The target was a DUF5318 domain-containing protein from Actinomycetota.

Target sequence: MDYRPVAAEGGVASAAGVIDYRLARRAVLREFRRGRLSTTDICDAHPELHRAAVSCSRPTEDLCPVCEQADVVNVIYAFGPGLPRSGRCVTTPQELASLHERATHKGQYTCYVVEVCTECRWNHLTRVFPLGLQRAGA

Starting minibinder sequence: QIKLKKYSYPDNGGGPIMEYIVLESYSKKDLKEMIEEAKAKLKIAKDKEERKLLKEDLKVLKKKLAQ

In silico complex, binder last:
Amino acid sequence: MDYRPVAAEGGVASAAGVIDYRLARRAVLREFRRGRLSTTDICDAHPELHRAAVSCSRPTEDLCPVCEQADVVNVIYAFGPGLPRSGRCVTTPQELASLHERATHKGQYTCYVVEVCTECRWNHLTRVFPLGLQRAGA
Amino acid sequence: QIKLKKYSYPDNGGGPIMEYIVLESYSKKDLKEMIEEAKAKLKIAKDKEERKLLKEDLKVLKKKLAQ
Repeated sequence: MDYRPVAAEGGVASAAGVIDYRLARRAVLREFRRGRLSTTDICDAHPELHRAAVSCSRPTEDLCPVCEQADVVNVIYAFGPGLPRSGRCVTTPQELASLHERATHKGQYTCYVVEVCTECRWNHLTRVFPLGLQRAGA
Repeated sequence: QIKLKKYSYPDNGGGPIMEYIVLESYSKKDLKEMIEEAKAKLKIAKDKEERKLLKEDLKVLKKKLAQ
């Protein structure tokens, strides 16, 4: 399976294989503020993603940029060998560290960080990063 | 024309849909405006990581403007 992000065209790649979607996120919000996009275009979090945002997320201090009624949360999905095809939601630093340790033996995982507003269903990919055999553990 | 791209995340036919704007569809006017916005933010940003990210944004935007 190719864990390289398909959405690399929308993000900015950096060292260690991290892809930053901050510029793409800014562009979406810019077009929303200009009226070229509406809430029906951008507040469409998939029901599964919404459920994950409610039950399997990390809080932030950042106000939702669309509805301004709640802080967004971060949902982290991991994909890779031995994980479900739909990915595994990773919530705590301990879970992430455990997955990182598994990666030293099973190959590389790819993690997607998605910000979600549970109030209005705004959602956007913010970052993709690898875990595992990037350098030495291969 | 603004284009939104939707993805299922890899190896998943029904998982979360992730959306973003494809910057290749931005006009030269839009790119120039984004460049000026990033420059303005860079002039006042003090956080080291924020400054680094803004500089990287400017590189990407300027490269696309030149294409």

All structures were computer models, and the effects on binding were predicted from their interfaces rather than measured.

Predicted binding with the binder mutation Y26->P held, and the starting design was retained. In a binder loop, Y26 had rested against target A27 and hydrogen-bonded to its backbone and to target E31. Proline made no lasting contact, but the pose shifted and binder I17 met target Y77, which may have compensated.

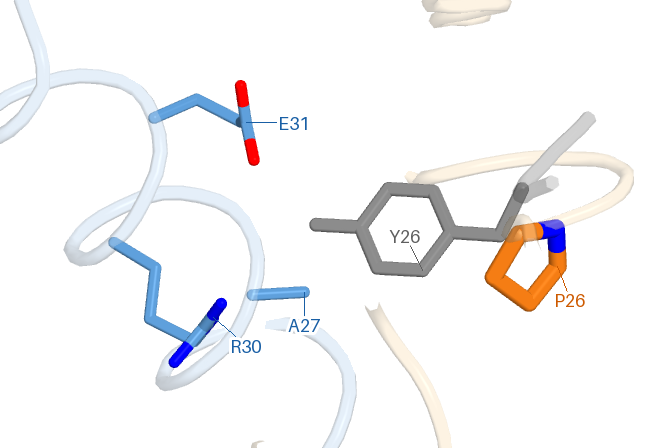
Y26->P near target A27, R30 and E31, with the old side chain gray, the new one orange and target residues blue. Dashes in these pictures mark polar contacts in a single prediction; the text follows the consensus of the predictions, so the two can differ.

Due to E37->N, the modelled interaction was undermined, and the mutant was set aside. E37, in the binder's first helix, had formed a salt bridge with target R30. The shorter, neutral asparagine could not supply that charge pairing, a likely reason why the mutant had no reliable placement on the target.

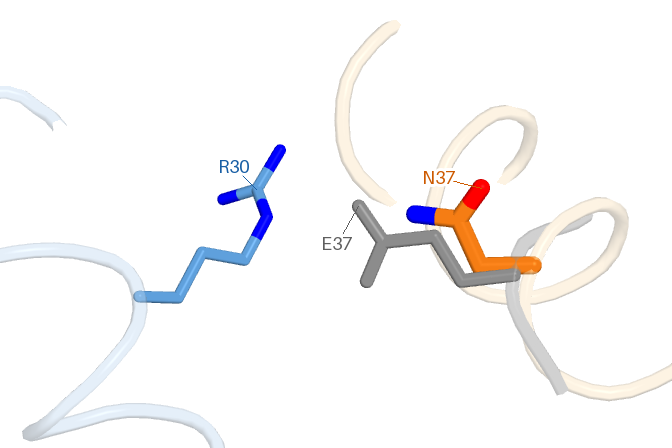
E37->N overlaid on the earlier pose, beside target R30.

The pair P10->D and D11->P was of interest because it impaired predicted binding. These binder loop residues had only grazed the target, P10 at target F79 and R85, and D11 at target S86. Such light contacts did not explain why the mutant lacked a dependable pose, although moving a proline may have reshaped the loop. Neither mutation was kept.

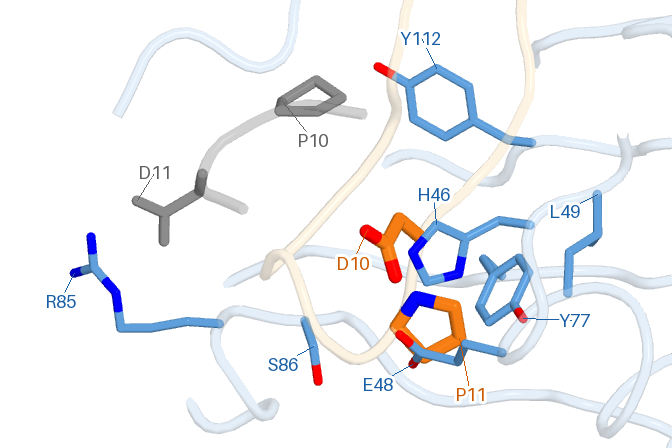
P10->D and D11->P overlaid on the earlier pose, with target residues including Y77, R85 and S86.

For the N12->S mutant, predicted affinity held steady. In the same binder loop, N12 had brushed target R85 and S86, and serine sat more firmly against them. The pose shifted, bringing binder I21 to target I42 and H124, but these contacts gave no clear advantage and the starting design stood.

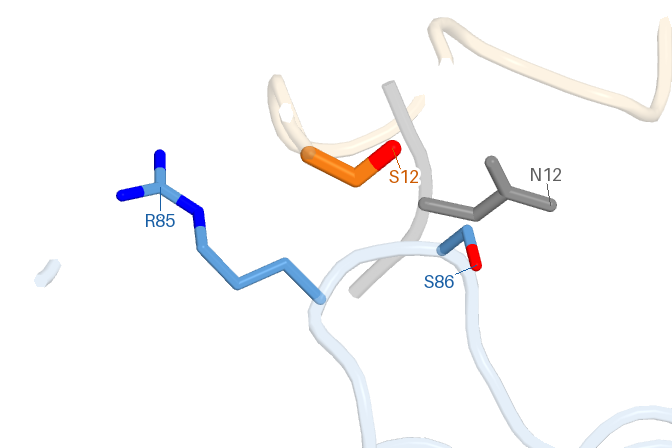
N12->S beside target R85 and S86, with the old binder overlaid on the new pose.

Modelling L4->K together with D30->P indicated impaired binding, and the pair was dropped. Binder loop residue L4 had lain against target L37, while D30 in the first helix had formed salt bridges with target R30, R34 and R36. No trustworthy pose emerged. Proline removed that charge and may have disturbed the helix, but this mutant did not separate the two mutations.

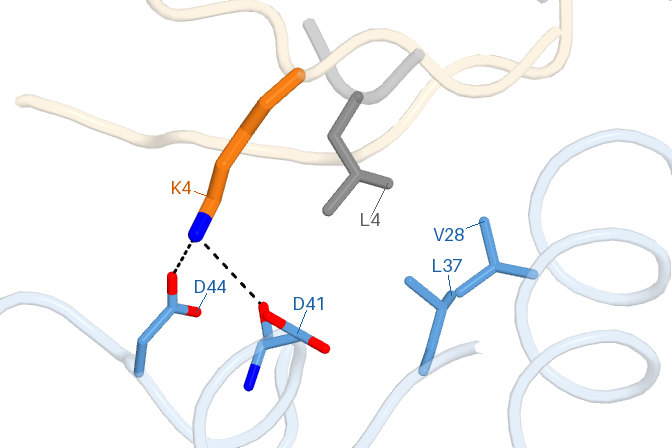
L4->K with target V28, L37, D41 and D44.

Predicted binding with A38->I improved greatly, making this mutant the best design so far. Alanine in the binder's first helix had scarcely reached target R26, whereas isoleucine packed against it, probably using the nonpolar stretch of the arginine side chain. Binder M34 also met R26, and target R22 exchanged a hydrogen bond to the backbone of binder L53 for a salt bridge with binder E56.

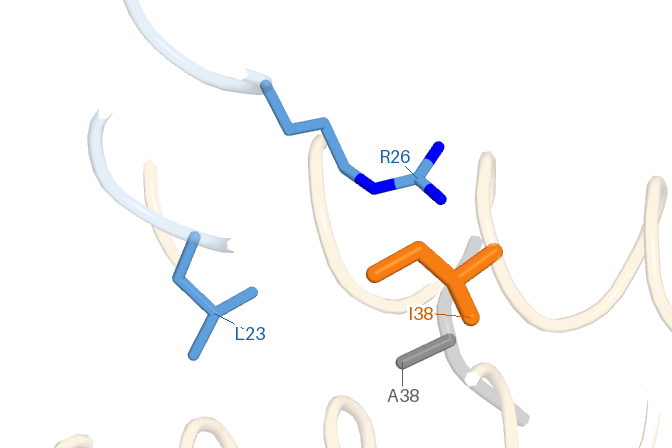
A38->I with target L23 and R26.

With E33->W added to the I38 design, the computed interaction was weakened, so E33 stayed. This first-helix glutamate had formed salt bridges with target R30 and R34, while tryptophan only leaned on R30. The bridge from binder E56 to target R22 was also lost. Bulk appeared to be a poor substitute for charge here.

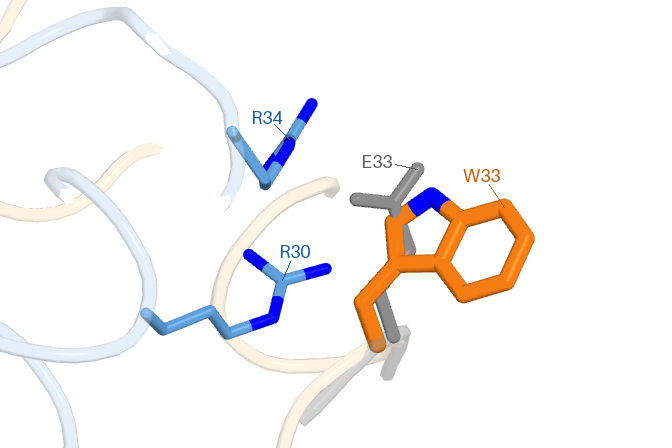
E33->W with target R30 and R34.

M18->F was notable for leaving predicted binding about the same, and it was not adopted. The aromatic ring preserved this binder loop position's contacts with target V114 and L125 and added target A7. As the pose shifted, binder Y9 and P16 changed partners, suggesting that packing was rearranged without a net gain.

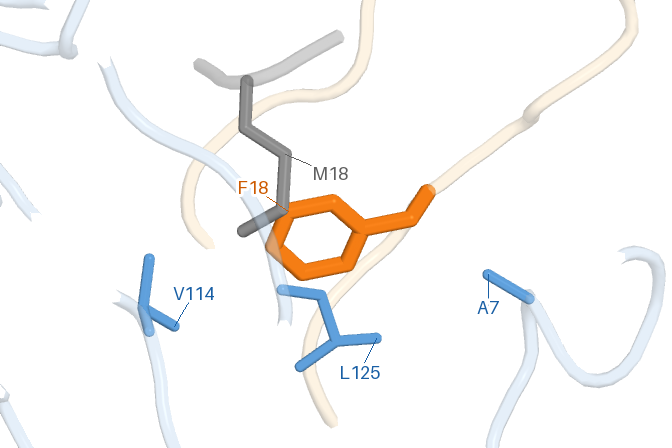
M18->F with target A7, V114 and L125, the old binder overlaid on the new pose.

For the mutant combining I2->R and Y26->Q, expected affinity was essentially unchanged, and neither was carried forward. Binder I2 had touched target E31, but arginine found no stable partner. Glutamine lost the hydrogen bonds from binder Y26 to target R30 and E31 and only skimmed target A27. As with proline earlier, the tyrosine seemed dispensable despite its contacts.

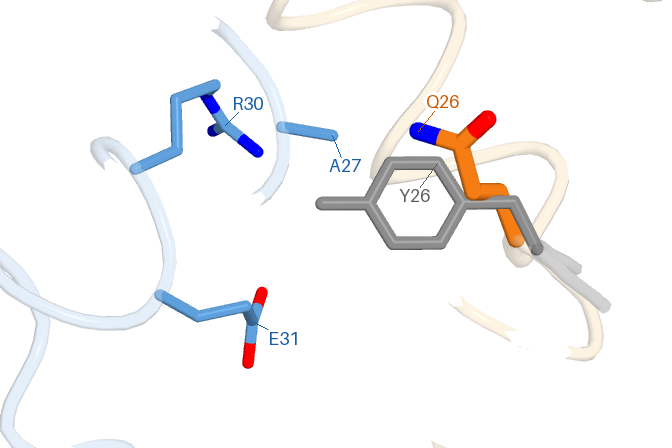
Y26->Q with target A27, R30 and E31.

The prediction for I38->W was severely impaired binding, and I38 was retained. Isoleucine had fitted against target R26, whereas the tryptophan mutant could not be placed reliably. Taken with the alanine result, this suggested a space that a medium-sized side chain filled and an indole ring overfilled.

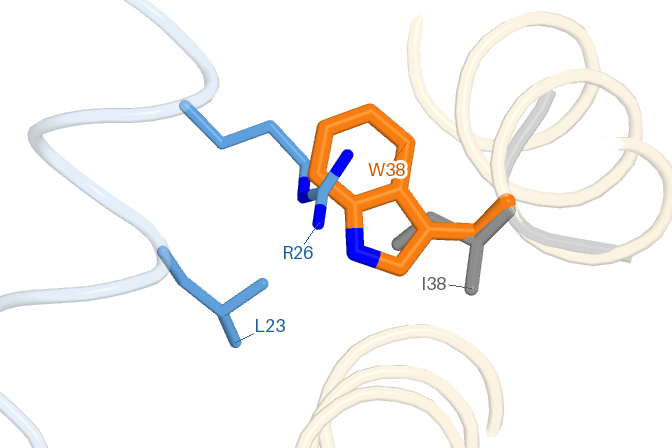
I38->W overlaid on the earlier pose, with target L23 and R26.

Predicted binding with D30->E and M34->E worsened, and both first-helix mutations were discarded. Binder E30 traded the aspartate's salt bridges with target R30 and R34 for one with target R36, and lay near the like-charged target E31. Binder E34 paired with target R26 and R30 but lost methionine's contact with target A27. The new salt bridges apparently did not repay these costs, though either mutation could have been responsible.

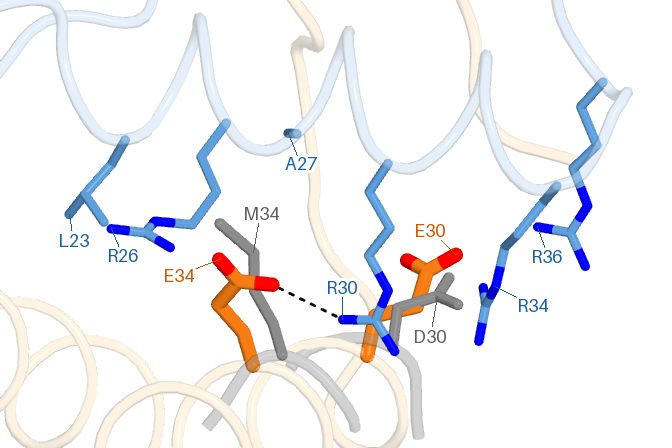
D30->E and M34->E with target L23, R26, A27, R30, R34 and R36.

Due to D57->W, the modelled interaction was badly undermined, and the mutant was rejected. D57, in the binder's second helix, had formed a salt bridge with target R22 and nestled against target L23. Tryptophan removed the charge and added considerable bulk, and no convincing pose remained.

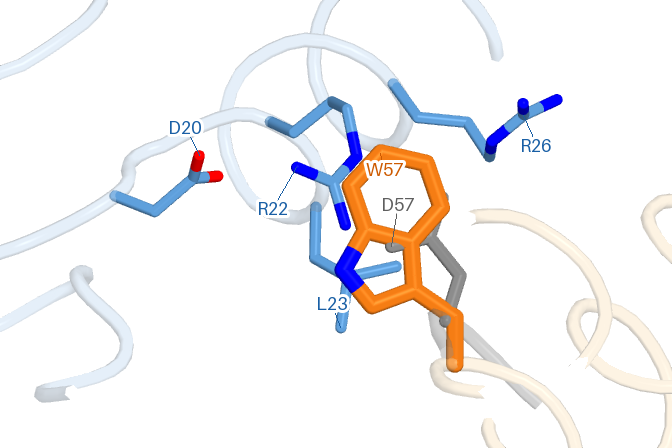
D57->W overlaid on the earlier pose, with target D20, R22, L23 and R26.

D57->V was informative because it too sharply impaired predicted binding and left the pose uncertain. Valine is close to aspartate in size and might have suited target L23, but it could not form a salt bridge with target R22. Loss of charge was thus the simplest explanation covering both replacements, and D57 was kept.

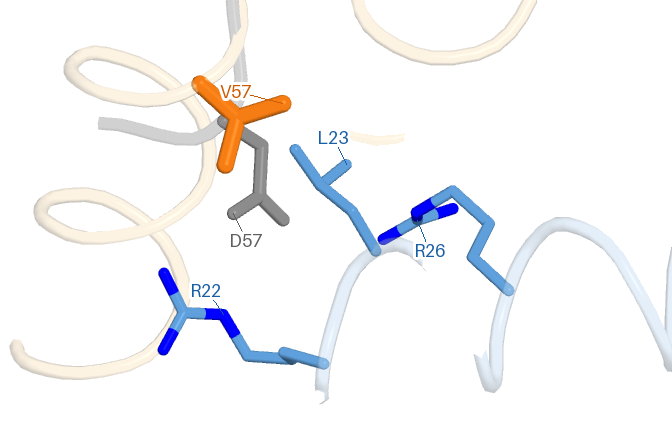
D57->V overlaid on the earlier pose, with target R22, L23 and R26.

For E37->N, now made in the I38 design, predicted affinity declined steeply, and the mutation was again dropped. Without the glutamate that had bridged to target R30, the binder once more lacked a well-defined placement. Better packing at neighboring binder position 38 evidently could not replace this charge pair.

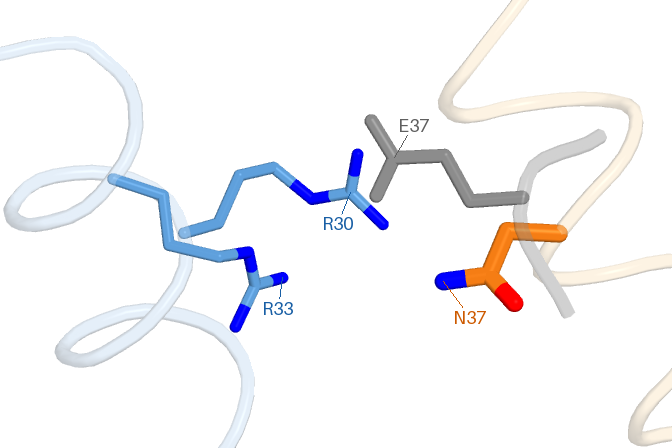
E37->N with target R30 and R33.

Modelling L4->K with I21->N indicated improved binding, and this mutant became the best design so far. Binder K4 exchanged leucine's contact with target L37 for a salt bridge with target D44. Binder loop residue I21 had lain against target A27, V28 and E31, while asparagine had no persistent contact. The pose shifted, placing binder I2 on target L37 and binder I17 on target Y112 and V114. Neither mutation was tested alone, so the gain belonged to the pair.

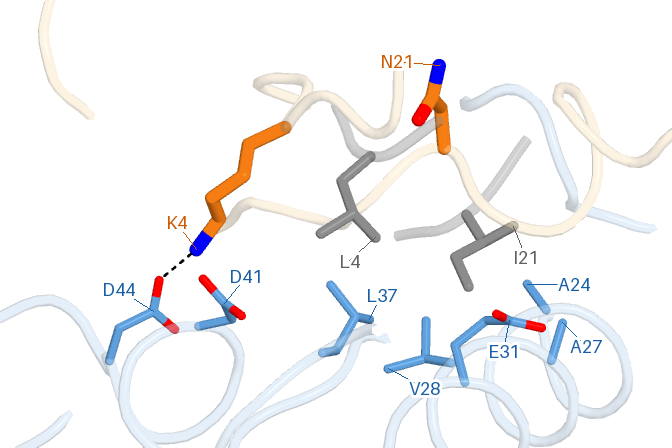
L4->K and I21->N with target A24, A27, V28, E31, L37, D41 and D44.

Predicted binding with L23->F improved, and the mutation joined K4, N21 and I38 in the best design so far. The binder's loop leucine had contacted target L23, A24 and A27. Phenylalanine kept these partners and reached target G10, suggesting that its broader ring covered this nonpolar patch more fully. Binder E19, E24 and Y26 also gained hydrogen bonds to the target backbone.

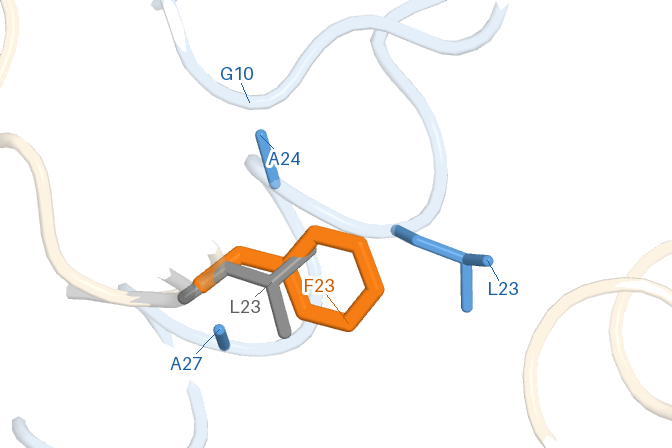
Binder L23->F with target G10, L23, A24 and A27.

With D30->W, the computed interaction was greatly weakened, so D30 remained. Tryptophan packed against target A27 and R30 and hydrogen-bonded to target E31, but gave up the salt bridges to target R30 and R34. The pose moved, and binder I17 left target Y112 and V114. Every mutant that replaced D30 had fared worse, consistent with a preference for aspartate's charge and reach.

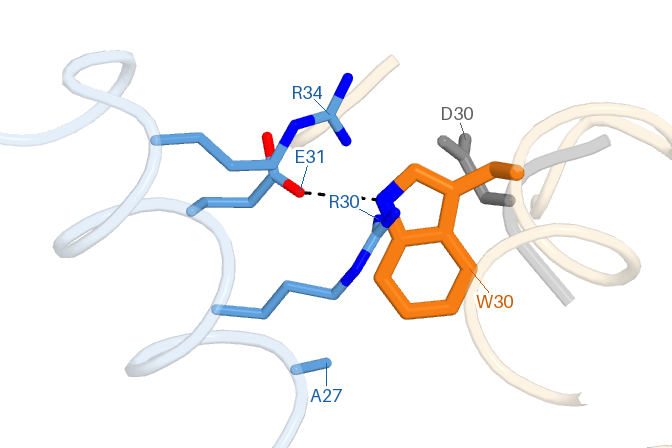
D30->W with target A27, R30, E31 and R34.

E19->S merited attention because it hardly moved predicted binding. In the binder loop, serine lost glutamate's hydrogen bond to target H124 but still touched that residue and bonded to the backbone of target L125. A small polar side chain therefore seemed sufficient, although the mutation was not adopted.

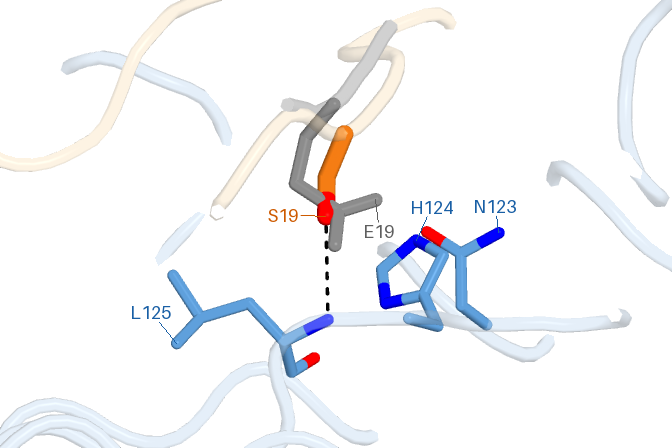
E19->S with target N123, H124 and L125.

For the F23->Q mutant, predicted affinity fell sharply, and F23 was retained. Of the ring's contacts with target G10, L23, A24 and A27, glutamine kept only A27. The pose shifted, and binder I17 again left target Y112 and V114. The order of phenylalanine, then leucine, then glutamine pointed to a need for a broad hydrophobic side chain.

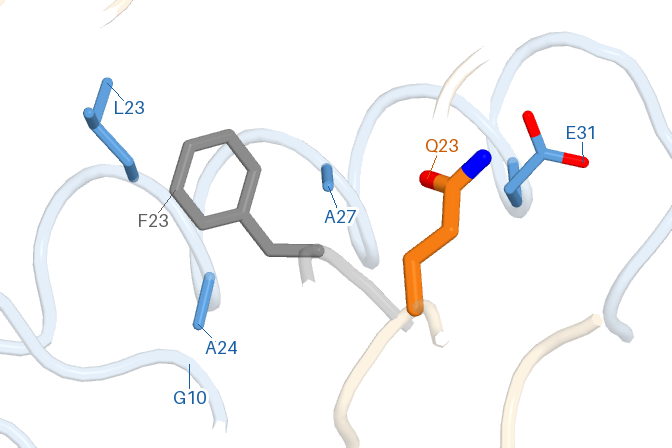
F23->Q with target G10, L23, A24, A27 and E31.

The best design overall carried L4->K, I21->N, L23->F and A38->I. It was predicted to bind far better than the starting design, and its interface was modelled with confidence.

Final sequence: QIKKKKYSYPDNGGGPIMEYNVFESYSKKDLKEMIEEIKAKLKIAKDKEERKLLKEDLKVLKKKLAQ

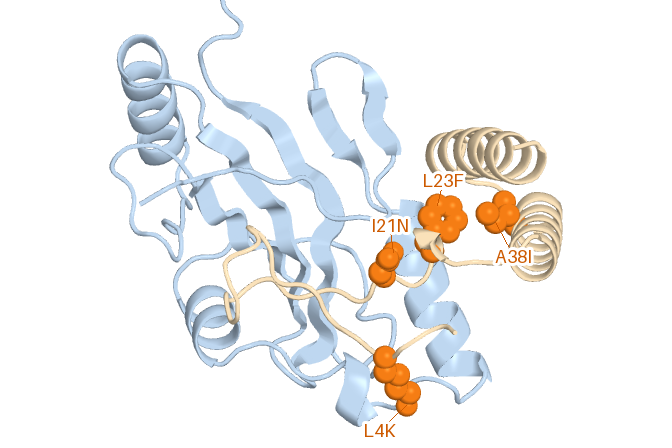
The whole final complex, with the target pale blue, the binder pale orange and side chains that differ from the start as orange spheres.

Overall, the predictions favored acidic binder residues facing the target's helical arginines: D57 at target R22, D30 at target R30 and R34, E33 at target R30, and E37 at target R30 and R33. They also favored hydrophobic side chains of suitable size, with a medium, branched one at binder position 38 against target R26 and an aromatic one at binder position 23 over target G10, L23, A24 and A27. Binder K4 and N21 were favored as a pair, with the lysine bridging to target D41 in the final model.

Binder loop positions 2, 12, 18, 19 and 26 tolerated the replacements tried. The predictions argued against neutral residues at binder positions 30, 33, 37 and 57, tryptophan at 38, and a polar residue such as glutamine at 23. They also disfavored combining P10->D with D11->P, or D30->E with M34->E.